# Editing a nanobody against an LpdD-like chaperone-like domain

The nanobody covers a target surface made of a run of strand residues and the helices beside it, where hydrophobic side chains lie among glutamates and basic residues. The target is an LpdD-like chaperone-like domain-containing protein from Bacillales, possibly a single domain of it.

Target sequence: MSGIEIDIRRVSMGRDVVFIVTGGTAHLGAAAVACGEDGRIVHASAWKLPGHREEELAAELAAMAALSLGRTVAVLAGIHLDRPTRLEIEEAVAAARSRMRQALDEFSC

Starting nanobody (VHH) sequence: QVQLVESGGGSVQAGGSLRLSCAASGYTSGIIAMGWFRQAPGKEREGVAALFVKSGITYYADSVKGRFTVSLDNAKNTVYLQMNSLKPEDTALYYCAALALLPVSLQQSLLDHYWGQGTQVTVSA

A model of the two together, with the target as the first chain:
């Protein structure tokens, strides 16, 4: 086992959804919002907080979820690994993508 | 900052195939997804297929699943749409689109859409 655990918690806001994505020492490093409609993203923005680099992952996950669900999705991401190797970072990102796919499969039931 | 150029449109008979191409240039490192939309006369533009460039994950509209395949050549920054078993209702202007993450400050990026000019696909009965 890699030792990198990513958790995704789903919070409903009416038909819209917030996903809280955490790994390692949980915190808030980035946020993204994407609006999905008819197989496309109609609006999207992302923010990174100082000293954090989760912006691209947050944007990707928000776009992915909004496209899949056809609604507005926010992703709040905070993955902090202590002195990670490049491989550990890649594994965490892959785990986050995998967990989001699982969450979306469960949601569309 | 992102330029998209489509090609491959044309006329075919029902049951035929076409392959659309879309080459991206400019600020391509920020692209997180590429995809295809279509618009028939008098209708709203609809999503057809999308591909996330880092993960390879794809999405398709229900109306095209099993018939259309989206793919990416990373070396050429080119996304393709292979369209098989074409039907008259697939007739539309097909647009390539990219979703790109563009820094606008130290803390903020904009996800913005870039569109090609479209390529016509006509499927006759």
């Amino acid at each position: 086992m890699s030792g990198i655990e990513i958790d995704i918690r789903r919070v409903s806001m009416g038909r819209d959804v917030v996903f809280i994505v955490t790994g390692g020492t949980a915190h808030l490093g980035a946020a993204a919002v994407a609006c999905g409609e008819d197989g496309r993203i109609v609006h999207a923005s992302a923010w990174k907080l100082p000293g954090h680099r989760e912006e691209e992952l947050a944007a990707e996950l928000a776009a992915m979820a909004a496209l899949s669900l056809g609604r507005t999705v926010a992703v709040l991401a905070g993955i902090h690994l202590d002195r990670p190797t490049r491989l550990e970072i890649e594994e965490a990102v892959a785990a986050a993508r995998s967990r989001m796919r699982q969450a979306l499969d469960e949601f569309s039931c | 900052q992102v330029q998209l150029v489509e090609s491959g449109g044309g006329s075919v008979q029902a049951g035929g195939s076409l392959r659309l191409s879309c080459a991206a240039s400019g600020y391509t490192s920020g692209i997180i997804a590429m995809g295809w939309f279509r618009q028939a006369p008098g209708k709203e533009r609809e999503g057809v297929a999308a591909l996330f460039v880092k993960s390879g994950i794809t999405y398709y509209a229900d109306s095209v699943k099993g018939r259309f395949t989206v793919s990416l050549d990373n070396a050429k920054n080119t996304v393709y749409l292979q369209m098989n078993s074409l039907k008259p209702e697939d007739t539309a202007l097909y647009y390539c689109a990219a979703l790109a993450l563009l820094p606008v400050s130290l803390q903020q990026s904009l996800l913005d859409h870039y569109w090609g000019q479209g390529t016509q696909v006509t499927v006759s009965a």

At the start, CDR3 pairs its backbone with the target strand, while CDR2 rests on the helices. Numbering runs sequentially along each chain and follows no antibody scheme. Each mutant is built on and compared with the reference, the best design so far. All structures and outcomes reflect a prediction model's view of the interface, and none is a laboratory measurement.

## P103→R and L106→G

In CDR3, P103 has no steady contact with the target, and L106 only grazes target K48. The double mutant is predicted to bind better and becomes the reference. R103 forms a salt bridge with target E55 and lies against target K48 despite their like charges, while G106 stays peripheral. The salt bridge is a plausible source of the gain, although this mutant does not separate the edits.

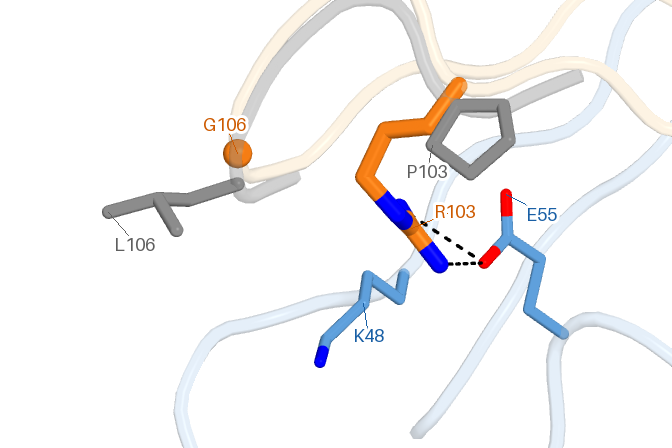
P103→R and L106→G near target K48 and E55, with old side chains in gray, new ones in orange and target residues in blue. The close-ups each come from a single predicted structure, whose polar contacts are dashed; the text follows the consensus of the predictions, so the two can differ.

## L101→F and L111→N

In CDR3, L101 rests on target E55 and E56, while L111 pairs its backbone with target A44 and sits against A44 and A59. The result is a large predicted loss, and the reference stays. The model finds no reliable placement for this mutant. A polar asparagine may suit the alanine surface poorly, or phenylalanine may be too bulky at 101.

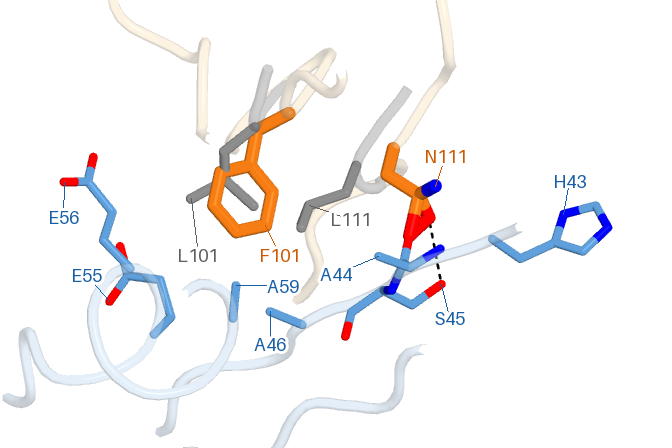
L101→F and L111→N with target residues including A44, E55, E56 and A59.

## S109→T

S109 in CDR3 pairs its backbone with target A46 and hydrogen bonds to target E55. By the model, the mutant is less likely to bind, so serine is retained. Its pose is too uncertain to give contacts. Threonine keeps the hydroxyl, but its added methyl may crowd a position lying close against the target strand.

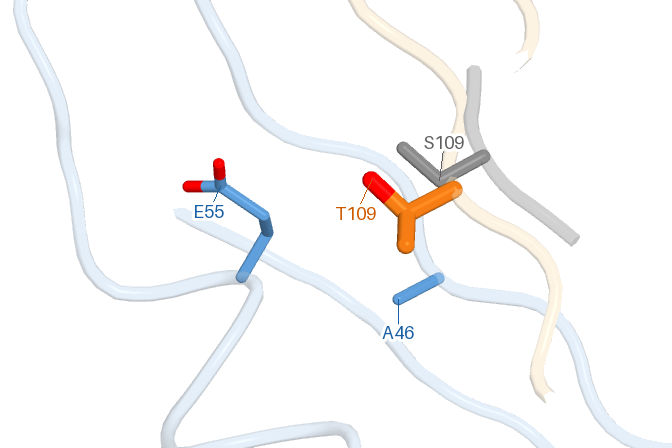
S109→T beside target A46 and E55.

## L101→Y and Q108→T

Binder L101 contacts target E55 and E56, and Q108, further along CDR3, lies on target W47. This mutant comes out far behind in the prediction and is dropped. No dependable pose emerges. Both mutants with an aromatic residue at 101 fare badly, which hints at limited room there, but each carries a second edit.

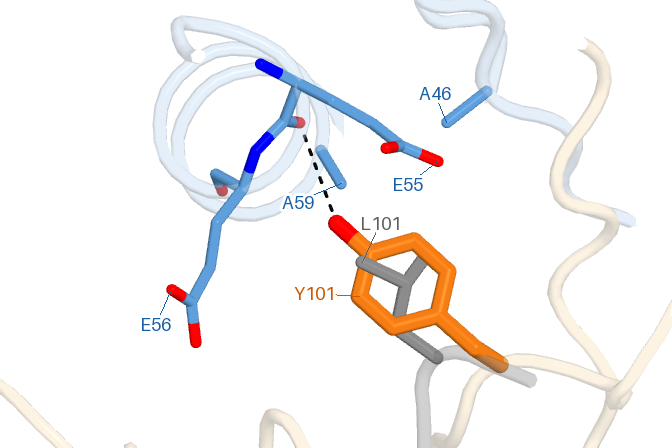
L101→Y among target A46, E55, E56 and A59.

## Q107→G

Q107 in CDR3 makes a main-chain hydrogen bond with the backbone of target K48. The mutant is predicted to bind worse, and the reference is unchanged. The model cannot settle on a binding arrangement. Glycine could in principle make the same bond, so the cost may come from added flexibility in the segment that pairs with the strand.

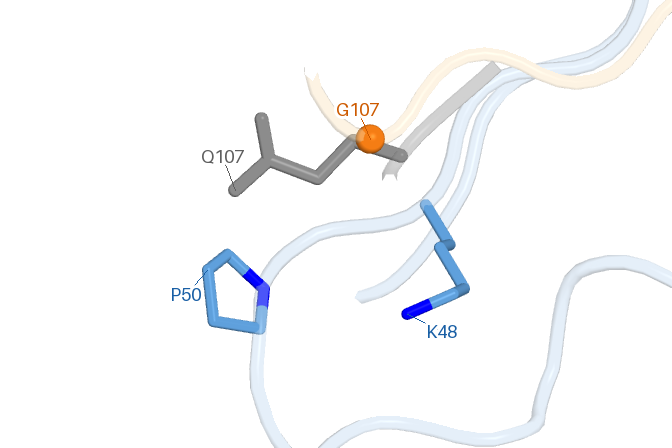
Q107→G near target K48 and P50.

## I57→F

In the reference, I57 of CDR2 touches the target at helical residue M64. The edit brings a large predicted gain, and this mutant becomes the reference. F57 keeps target M64 and also reaches S68, R101 and L104. Nearby, binder K54 meets target R97, and binder S55 exchanges its hydrogen bond to target E60 for a backbone one to R101. The broader ring probably fills a patch between helices that isoleucine only partly covers, outweighing some lost CDR3 contacts.

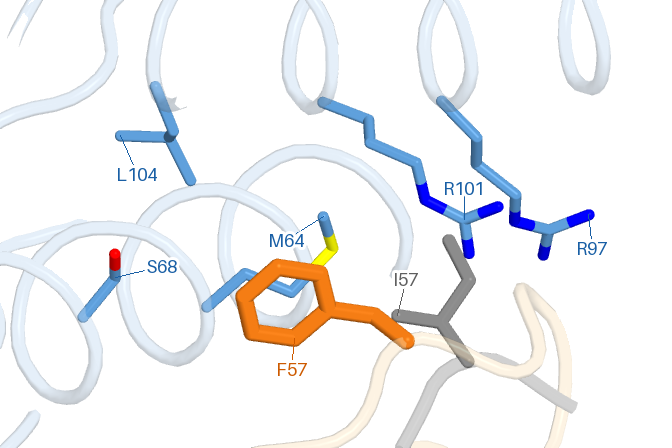
I57→F with target M64, S68, R97, R101 and L104.

## Q108→S

Q108 in CDR3 leans on target W47. The prediction is essentially unchanged, and the edit is not carried forward. S108 only brushes target A46, W47 and E55, suggesting that glutamine's contact with the tryptophan contributes little.

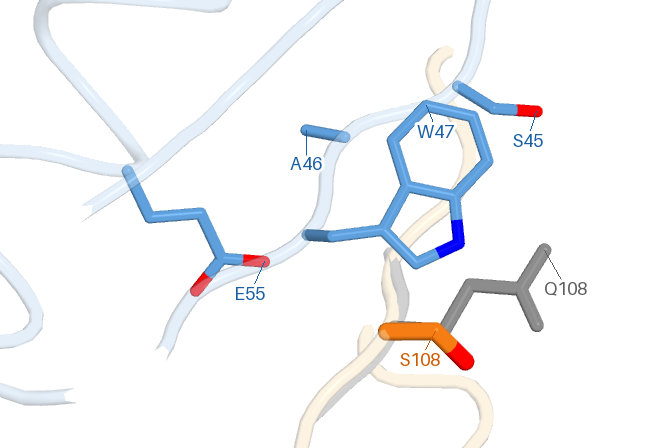
Q108→S beside target S45, A46, W47 and E55.

## F52→V and L111→W

F52 in CDR2 covers target A63, M64 and L67, and L111 in CDR3 sits on target A44 and A59. The mutant is predicted to bind far worse and is set aside. V52 loses target L67 and touches E60. W111 spreads onto target S45 and A46 but no longer pairs with the A44 backbone. Lost hydrophobic coverage at 52, a bulky indole disturbing the strand pairing, or both could be responsible.

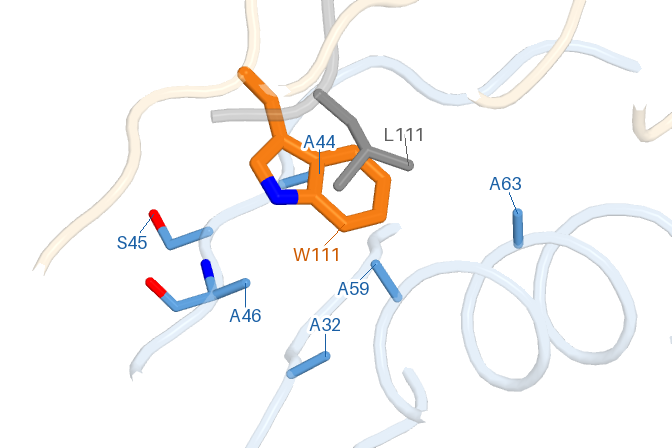
L111→W with target residues including A44, S45, A46 and A59.

## S55→W

S55 in CDR2 lies against target R97 and makes a backbone hydrogen bond to target R101. By the model, the mutant is far less likely to bind, and serine stays. W55 contacts target M64 and R97, but the hydrogen bond disappears. Binder K54 also leaves target R97, and binder F57 leaves target L104. The indole probably displaces neighbours that already fit the helices.

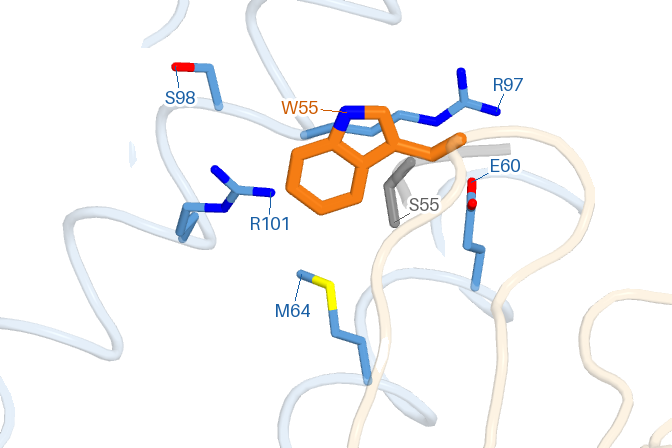
S55→W near target E60, M64, R97 and R101.

## R103→W

R103 in CDR3 forms a salt bridge with target E55. Replacing it gives a large predicted loss, so arginine is kept. W103 rests on target K48 but has no charge to offer the glutamate. This single edit supports the inference that the salt bridge matters more here than side-chain bulk.

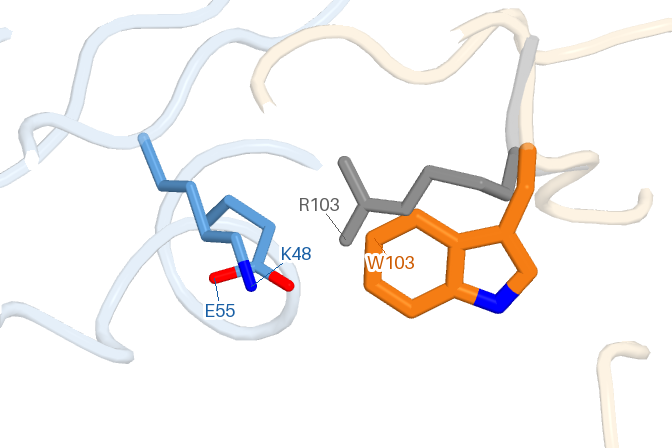
R103→W beside target K48 and E55.

## F57→I and Y59→F

In CDR2, F57 spans target M64, S68, R101 and L104, while Y59 touches target G39 and L67. The pair comes out far behind in the prediction and is not kept. I57 reaches only target M64, F59 shifts to target M64 and S68, and framework G47 loses its backbone bond with target D38. Reversing the earlier gain at 57 could explain the loss by itself, leaving the role of the tyrosine hydroxyl unresolved.

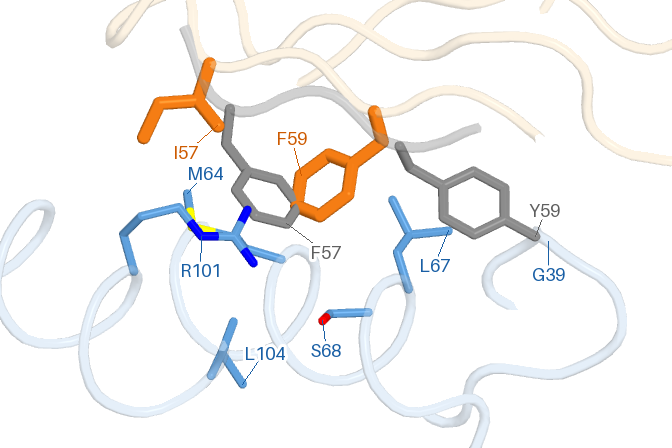
F57→I and Y59→F with target G39, M64, L67, S68, R101 and L104.

## H113→Y

H113, near the end of CDR3, rests on target I41. The mutant is more likely to bind, by the model, and becomes the reference. Y113 lies against target R40 and I41 and hydrogen bonds to the I41 backbone, as histidine does in the starting design. Framework F37 also regains contact with target G39. Tyrosine seems to suit this site by combining a broad ring with a polar group.

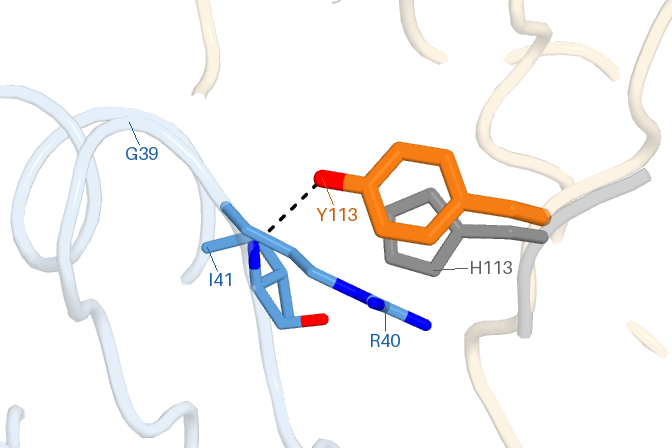
H113→Y beside target G39, R40 and I41.

## L99→R

L99 in CDR3 makes a hydrophobic contact with target I41. The mutant is predicted to bind far worse, and leucine remains. R99 still touches target I41 and adds a hydrogen bond to its backbone, but binder F37, L111 and Y113 lose their contacts with target G39, A59 and R40, respectively. Accommodating a long, charged side chain probably costs more in surrounding packing than the bond returns.

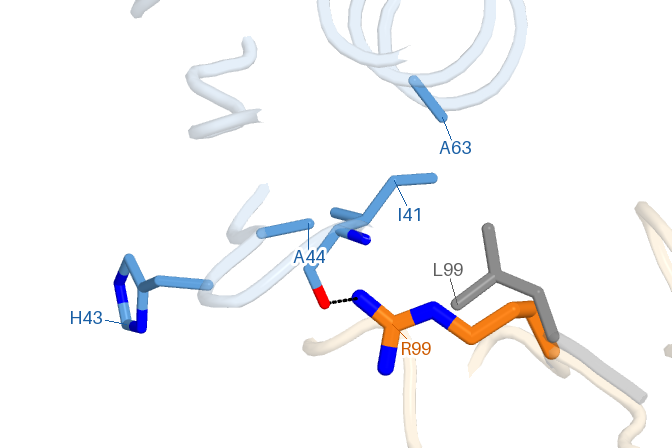
L99→R near target I41, H43, A44 and A63.

## S109→D and Y113→M

In CDR3, S109 hydrogen bonds with target A46 and E55, and Y113 engages target R40 and I41. The outcome is a large predicted loss, and neither edit is retained. There is no trustworthy pose to inspect. Aspartate would be expected to repel target E55, and methionine lacks tyrosine's ring and hydroxyl, so either could contribute.

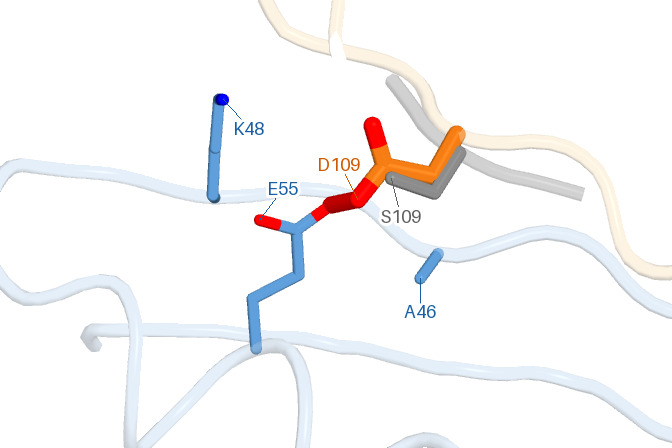
S109→D beside target A46, K48 and E55.

## G106→K and Y113→F

G106 in CDR3 only skims target K48, while Y113 contacts target R40 and I41 and bonds to the latter's backbone. By the model, this mutant is far less likely to bind, and the reference stands. K106 remains marginal. F113 keeps target I41 but loses R40 and the hydrogen bond, and binder L99 also leaves I41. The missing hydroxyl may be the cause, though extra positive charge near binder R103 and target K48 could also hurt.

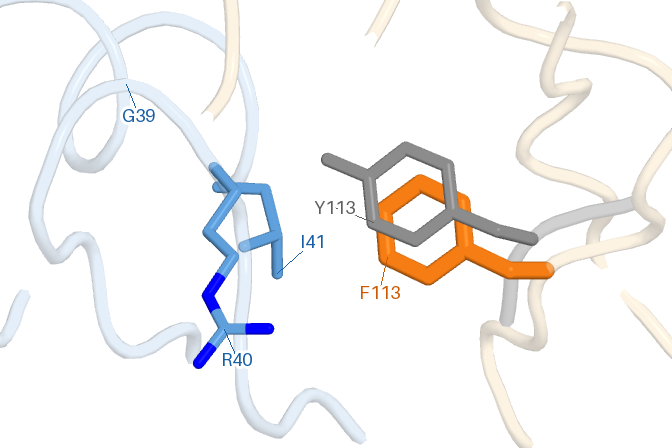
Y113→F with target G39, R40 and I41.

## Q108→Y and L110→V

CDR3 residues Q108 and L110 lie on target W47 and S45, respectively. The mutant comes out about level in the prediction, so the reference is retained. Y108 touches target S45 and W47, whereas V110 makes only glancing contact with target A44 and S45. Both positions may be tolerant, although opposing effects could cancel.

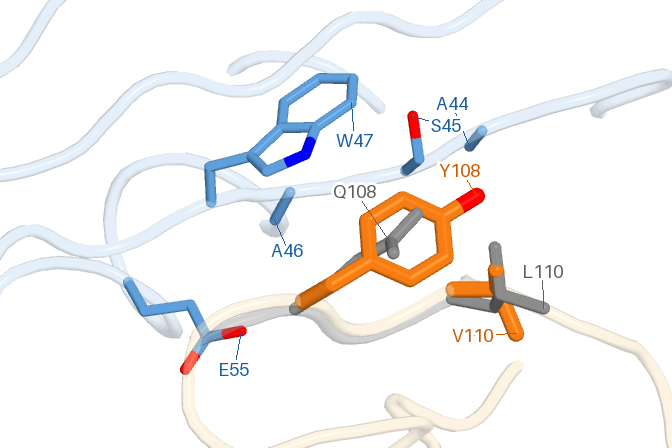
Q108→Y and L110→V with target A44, S45, A46, W47 and E55.

## G56→D and Y113→K

G56 in CDR2 scarcely meets target R101, and Y113 in CDR3 lies on target R40 and I41. The mutant is predicted to bind far worse and is discarded. D56 forms no salt bridge with target R101. K113 keeps the hydrogen bond to the target I41 backbone but loses the packing, and framework contacts with target D38 and G39 disappear. A hydrogen bond alone may be insufficient at 113, though losing glycine could also strain CDR2.

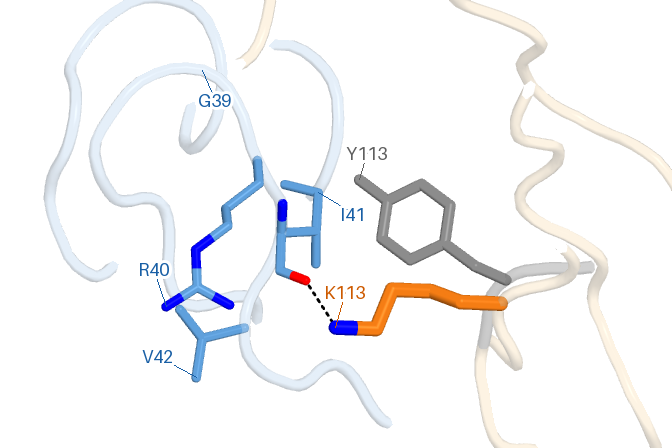
Y113→K near target G39, R40, I41 and V42.

## The final design: I57→F, P103→R, L106→G and H113→Y

The best design overall is the reference established by H113→Y. It is predicted to bind far better than the starting nanobody, and the model is confident of its interface.

Final sequence: QVQLVESGGGSVQAGGSLRLSCAASGYTSGIIAMGWFRQAPGKEREGVAALFVKSGFTYYADSVKGRFTVSLDNAKNTVYLQMNSLKPEDTALYYCAALALLRVSGQQSLLDYYWGQGTQVTVSA

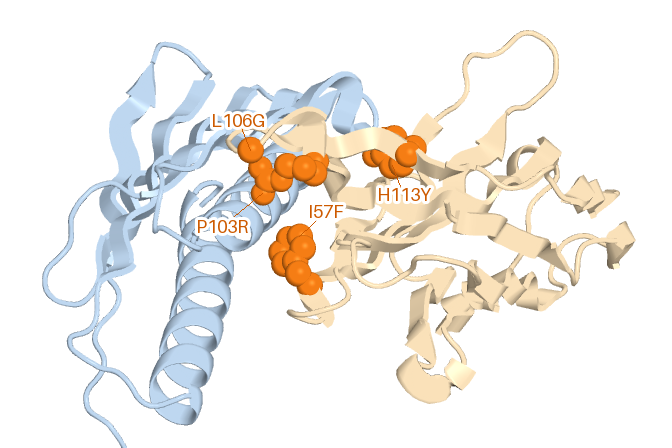
The whole final complex, with the target in pale blue, the binder in pale orange and side chains that differ from the start as orange spheres.

## What this target wants from a binder

Along the strand, the predictions favor preserving the backbone pairing of binder Q107, S109 and L111 with target K48, A46 and A44. They prefer a small serine at 109 and a positive residue at 103, both engaging target E55. Binder position 108 appears permissive.

On the helices, they favor aromatic coverage around target M64, most clearly phenylalanine at binder 57, alongside the retained F52 and Y59. Around target R40 and I41, they favor hydrophobic leucine at binder 99 and tyrosine at 113, which both packs and hydrogen bonds.

Single edits to the binder argue against tryptophan at 55 or 103, arginine at 99, glycine at 107 and threonine at 109. Paired edits caution, less conclusively, against aromatics at 101, a smaller residue at 52, an acid at 109, and replacing L111 or Y113. Overall, the predictions favor added bulk where it extends the packing and leaves the strand pairing and the salt bridge intact.